# Mutating a minibinder against cytochrome c

The target is cytochrome c from Gammaproteobacteria.

Target sequence: MKTSIVVPLLLLLFVFNLQADWREESEPSDQLENLVKLVPGTSHWMFEIGERYKNLYWAAKQGRWEFAQYQVEEIEKLIKVVQLARPKRAETAQEFIETGLPAISDGVESRNWDDFKPAFVKLNQACMTCHGKNDHAFITLPVEPLSASSPVLNLPE

Starting binder sequence: SAFDKLSKNEQMLVQQTVKSQAIADDVDLSKEQLEKVQDELAEYIDDNAKFLEAAKALIEKAKQ

Co-folded model of the target and the binder:
Amino acid sequence: MKTSIVVPLLLLLFVFNLQADWREESEPSDQLENLVKLVPGTSHWMFEIGERYKNLYWAAKQGRWEFAQYQVEEIEKLIKVVQLARPKRAETAQEFIETGLPAISDGVESRNWDDFKPAFVKLNQACMTCHGKNDHAFITLPVEPLSASSPVLNLPE
Amino acid sequence: SAFDKLSKNEQMLVQQTVKSQAIADDVDLSKEQLEKVQDELAEYIDDNAKFLEAAKALIEKAKQ
């Protein structure tokens, strides 16, 4: 009796060509392990925070106080995401929430540019202080952003 | 000086804080005034609340 080598080889090649999609086919514990590895780092969240920082300045400068308030709220939420996602950053993130955000929240609530502007300078310095405490003092933010990221804030009069 | 005793990372923080406050207040400091403000601000490096508050006061003092 002859054993055909072609059939076992074709089965081996077929098995090698199957691709498992862990998102659909892995056990829940393996899926969770991959999801943990995919949790974004601090710099990912800081990209959006930086955009909202610029929008905050220009929303307030244009007297769009509800939109300014929205930016402050979203910045706080994202700092809390960093705090949860990266325990190494949690202490300095908490200090930023406690010392950096109250002044800007009050500045926005005042609905007054002359109260907002000094509060925004304090926010700028709190951002840089947190970066400095995390050995990233080279990451700076403009105290007077040249433009916003939101298209609505860049519309002509 | 207090500034010279700081780490490089802390020196950058002090320099950028003074720069931002001066820009915000529209103050043009001489090199000698800048170095004095940086040295005085450096003394607050370990107290975040005082550091943030001192930057504004030191720039206002320097422009007089």

Every structure and every change in binding described here is a computed prediction, not a measurement.

## Step 1: Q16->W

The starting binder is our first parent, the design to beat. Its Q16, on helix 1, rests against target T140. How is binding affected by Q16->W?

Prediction: Negatively. No reliable bound arrangement emerges, perhaps because tryptophan's double ring needs more room than this site offers.

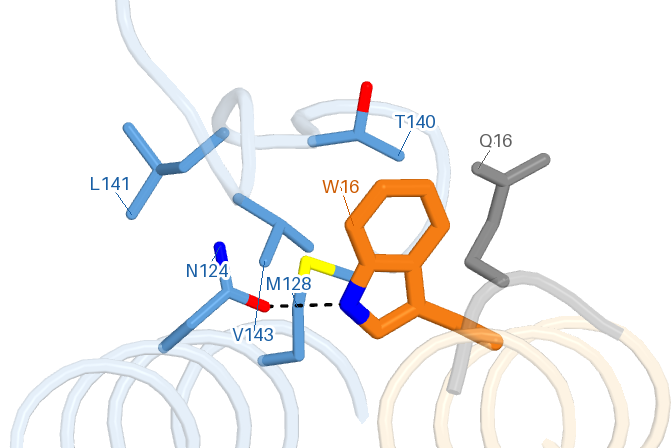
Q16->W near target M128, T140 and V143, with the old side chain gray, the new one orange and target residues blue. These views use one predicted model apiece and draw its polar contacts as dashes; the discussion ignores those that don't recur across predictions.

## Step 2: Q21->F

Binder Q21, on helix 1, hydrogen-bonds to target Q125. Would the Q21->F variant bind more weakly than the parent, or more strongly?

Prediction: More weakly, most likely. Its placement is uncertain, but phenylalanine cannot supply that hydrogen bond, which may account for the loss.

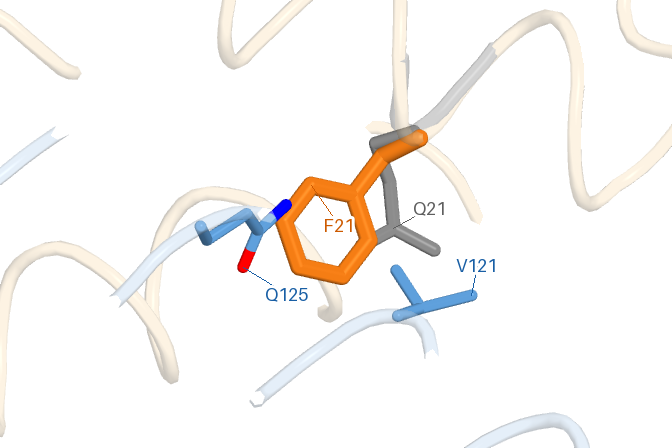
Q21->F overlaid on the parent's pose, beside target V121 and Q125.

## Step 3: F51->L

On the binder's helix 3, F51 only grazes target T129. If F51->L were the only difference from the parent, would binding remain the same?

Prediction: No, it would decrease. The complex becomes poorly defined. So faint a contact hardly explains this; the ring may instead support the binder's own fold.

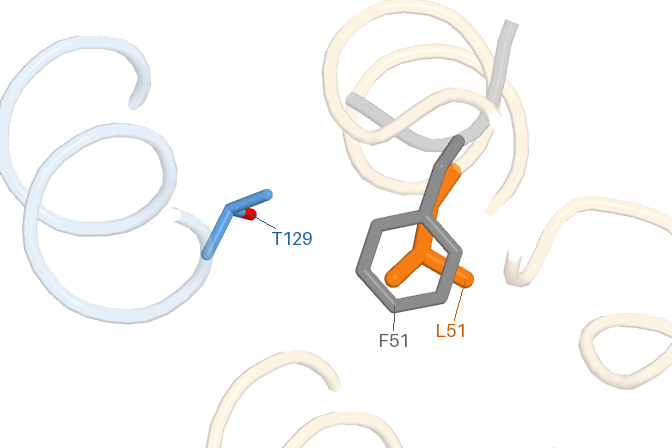
F51->L superimposed on the parent's pose, next to target T129.

## Step 4: N9->Y

Binder N9, on helix 1, lies against target D135 and hydrogen-bonds to the target backbone at G132 and A137. True or false: the N9->Y variant would outperform the parent in binding.

Prediction: False, it would underperform. No convincing docked position is found. Tyrosine is probably too large to reproduce asparagine's close polar contacts.

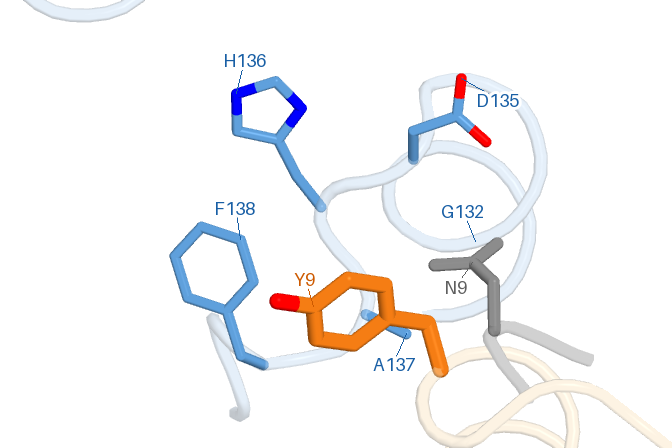
N9->Y with target G132, D135, A137 and F138.

## Step 5: E53->D

E53, on the binder's helix 3, has no lasting contact with the target. What does E53->D do to binding?

Prediction: It improves it. D53 forms a salt bridge with target K122. The charge is unchanged, so the shorter, less flexible side chain presumably holds it in a better place. This variant becomes the parent.

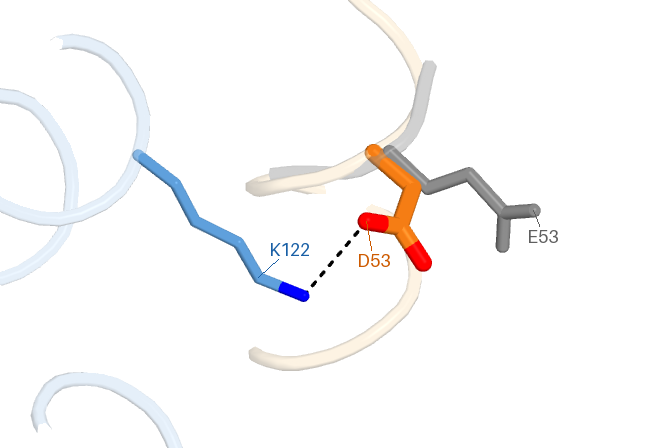
E53->D beside target K122.

## Step 6: N9->G

Return to binder N9, which in the starting complex bonds to the backbone of target G132 and A137. Would N9->G make binding weaker than the parent's, or stronger?

Prediction: Weaker, most likely. The binder cannot be placed with confidence. Glycine offers no side chain for hydrogen bonding and may also loosen helix 1.

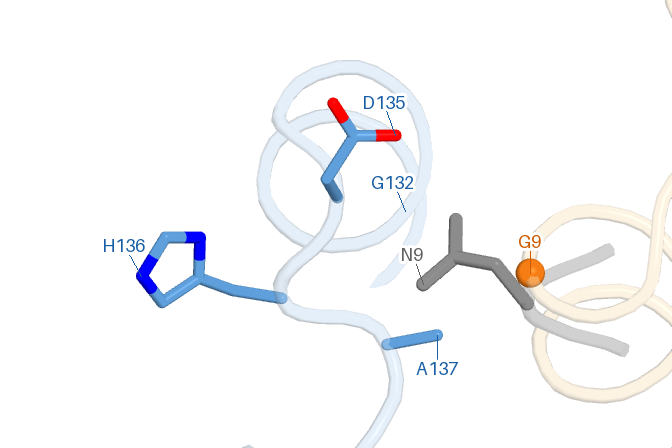
N9->G near target G132, D135, H136 and A137.

## Step 7: F51->L

The parent now carries D53, and its F51 still just brushes target T129. With F51->L as the sole difference, would binding stay the same?

Prediction: No, it would decrease. Again the bound arrangement is unresolved, suggesting that D53 cannot make up for the missing ring.

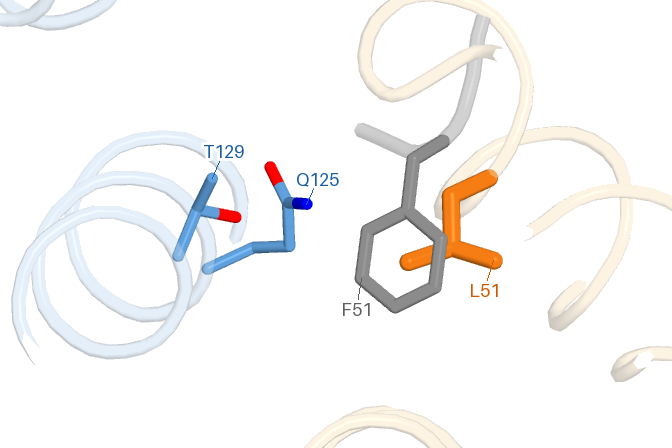
F51->L with target Q125 and T129.

## Step 8: S20->L

Binder S20, on helix 1, hydrogen-bonds to target N124 and touches target V143. True or false: the S20->L variant would bind better than the parent.

Prediction: False, it would fall far short. No dependable complex appears. Leucine removes the hydroxyl and probably crowds a spot suited to a small polar residue.

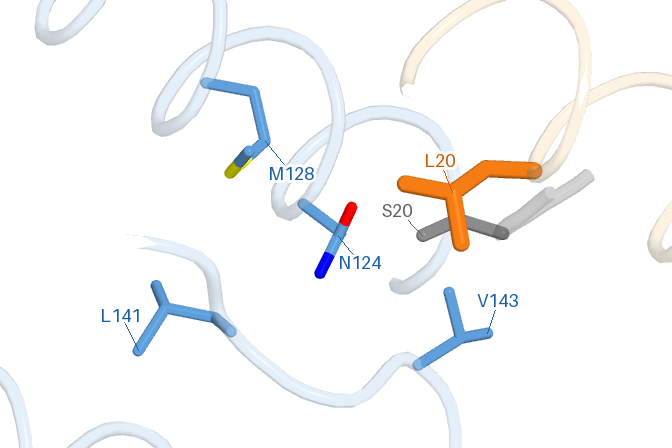
S20->L among target N124, M128, L141 and V143.

## Step 9: L13->I

L13, on the binder's helix 1, sits against target M128 and T129. How is binding affected by L13->I?

Prediction: Positively. I13 meets target T129 and G132. Binder N9 now hydrogen-bonds to target D135 instead of simply touching it, and loses its bond to target A137, while binder M12 parts from target F138. Branching nearer the backbone may fit the target helix better. I13 joins D53 in the parent.

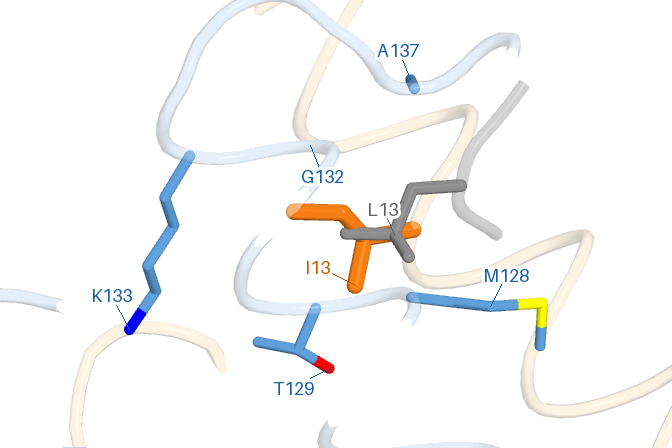
L13->I facing target M128, T129 and G132.

## Step 10: I23->N

Binder I23, on helix 1, makes a nonpolar contact with target V143. Would the I23->N variant be a weaker binder than the parent, or a stronger one?

Prediction: Much weaker, most likely. It has no clear position on the target. An amide facing valine would give up water without gaining a hydrogen-bond partner, a plausible cost.

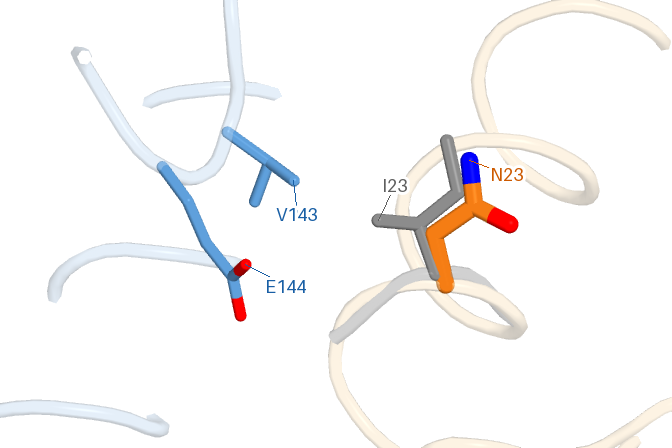
I23->N laid over the parent's pose, near target V143 and E144.

## Step 11: F51->L

With I13 and D53 in place, binder F51 remains in marginal contact with target T129. If only F51->L changed, would binding hold steady?

Prediction: No, it would drop sharply. L51 also skims T129. Binder N9 gains packing against target D135, and binder N48 loses its packing against target E95. These small shifts do not explain so large a loss.

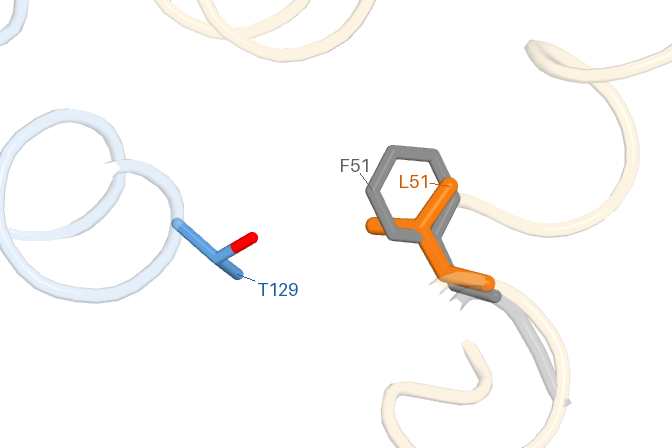
F51->L alongside target T129.

## Step 12: I13->V

Binder I13 rests on target T129 and G132. True or false: the I13->V variant would outperform the parent in binding.

Prediction: False, the two would roughly tie. V13 touches target M128 and T129, and binder N9 shifts its hydrogen bond from target D135 back to A137. These contacts resemble those seen with leucine, so the beta branching shared by valine and isoleucine may matter more than the exact partners. The parent keeps I13.

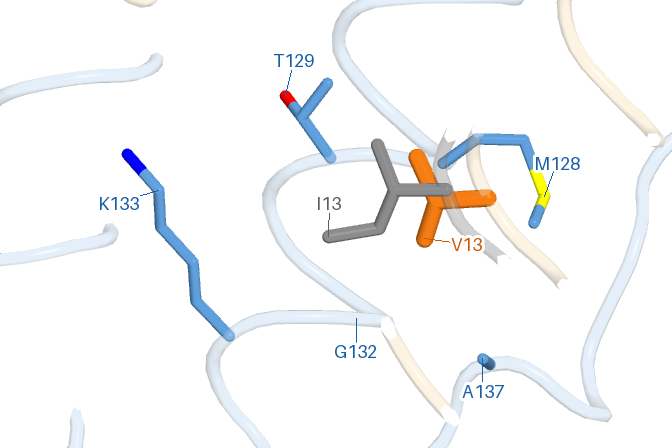
I13->V with target M128, T129, G132 and A137.

## Step 13: N48->V

In the current parent, N48 on helix 3 touches target E95 and hydrogen-bonds to target T99. How does binding respond to N48->V?

Prediction: Favorably. V48 nestles against target E95, T99 and T129. Threonines carry methyl groups as well as hydroxyls, so nonpolar packing here plausibly outweighs the lost hydrogen bond. V48 is carried forward.

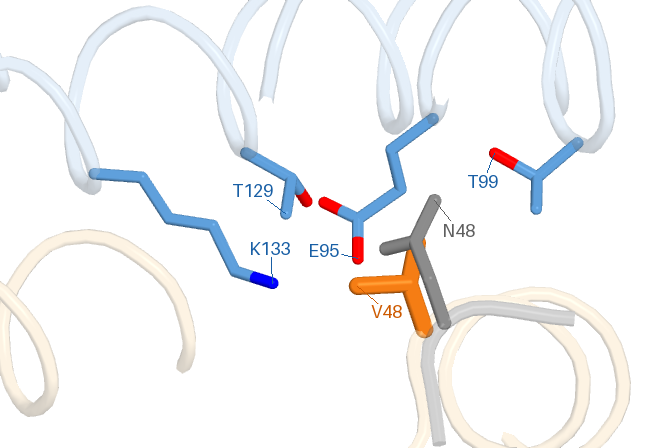
N48->V among target E95, T99, T129 and K133.

## Step 14: A55->R

A55, on the binder's helix 3, scarcely reaches target Q125. Would the A55->R variant bind more weakly than the parent, or more strongly?

Prediction: Far more weakly, in all likelihood. No trustworthy pose results. A light contact need not mean spare room, and arginine may not fit between the helices.

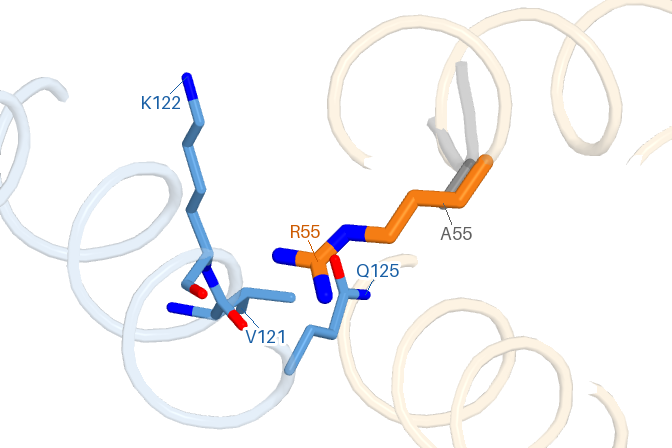
A55->R overlaid on the parent's pose, with target V121, K122 and Q125.

## Step 15: Q16->N

Binder Q16 now lies against target M128 and T140 and hydrogen-bonds to the backbone of target A137. If Q16->N were the only mutation, would binding remain the same?

Prediction: No, it would increase greatly. N16 keeps the M128 contact and the backbone bond but leaves T140. Binder M12 regains target F138, while binder S20 loses target V143. A shorter amide may make the same bond with less crowding, which would also fit tryptophan's poor showing. N16 enters the parent.

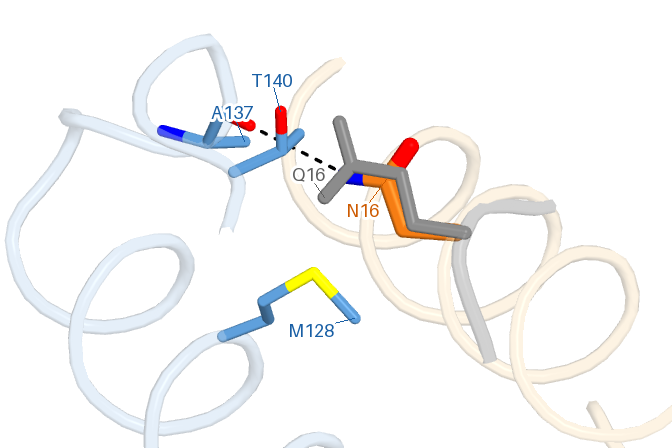
Q16->N beside target M128, A137 and T140.

## Step 16: N9->D

Binder N9 now both touches and hydrogen-bonds to target D135. True or false: the N9->D variant would bind better than the parent.

Prediction: False, they would be about level. D9 puts a negative charge near the negative D135, so the contacts do not explain the tie. Given the losses with tyrosine and glycine, keeping asparagine's size and polarity may be what counts. N9 stays.

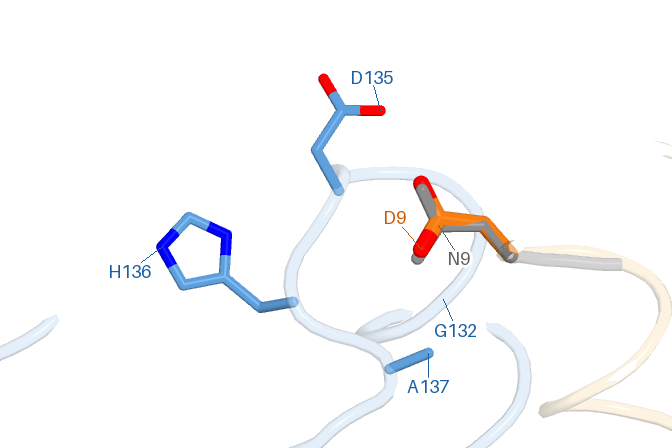
N9->D near target G132, D135, H136 and A137.

## Step 17: A55->L

Binder A55 still makes only glancing contact with target Q125. How is binding affected by A55->L?

Prediction: Very negatively. The variant finds no well-defined place on the target. Nonpolar leucine and charged arginine both fare badly, pointing to bulk as the likely problem. A55 is retained.

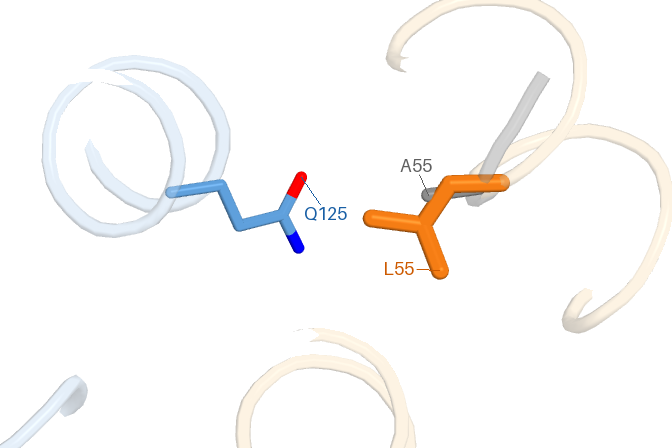
A55->L superimposed on the parent's pose, next to target Q125.

## What does this target want from a binder?

The best design carries L13->I/Q16->N/N48->V/E53->D. It is predicted to bind far better than the starting design, with a confidently modelled interface.

Final binder sequence: SAFDKLSKNEQMIVQNTVKSQAIADDVDLSKEQLEKVQDELAEYIDDVAKFLDAAKALIEKAKQ

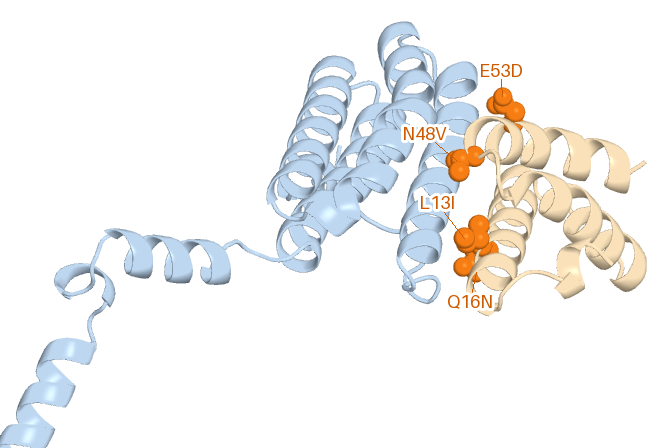
The whole final complex, with the target pale blue, the binder pale orange and side chains that differ from the start as orange spheres.

On the binder's helix 1, the predictions favor compact side chains: asparagine or aspartate at 9 beside target D135, isoleucine or valine at 13 against target T129, and asparagine at 16 bonding to the backbone of target A137. They also favor keeping S20 and Q21, hydrogen-bonded to target N124 and Q125, and nonpolar I23 against target V143. Binder M12, T17, A24 and L52 add packing, though no step tests alternatives to them.

On helix 3, the predictions favor valine at 48 against the target's threonines and aspartate at 53 opposite target K122. Binder F51 and A55 appear worth keeping despite their minimal contact.

They argue against bulky replacements at binder positions 9, 16, 20 and 55, glycine at 9, phenylalanine at 21, asparagine at 23 and leucine at 51. Every predicted gain comes from a side chain of similar or smaller size, suggesting that this surface rewards a close fit over added bulk.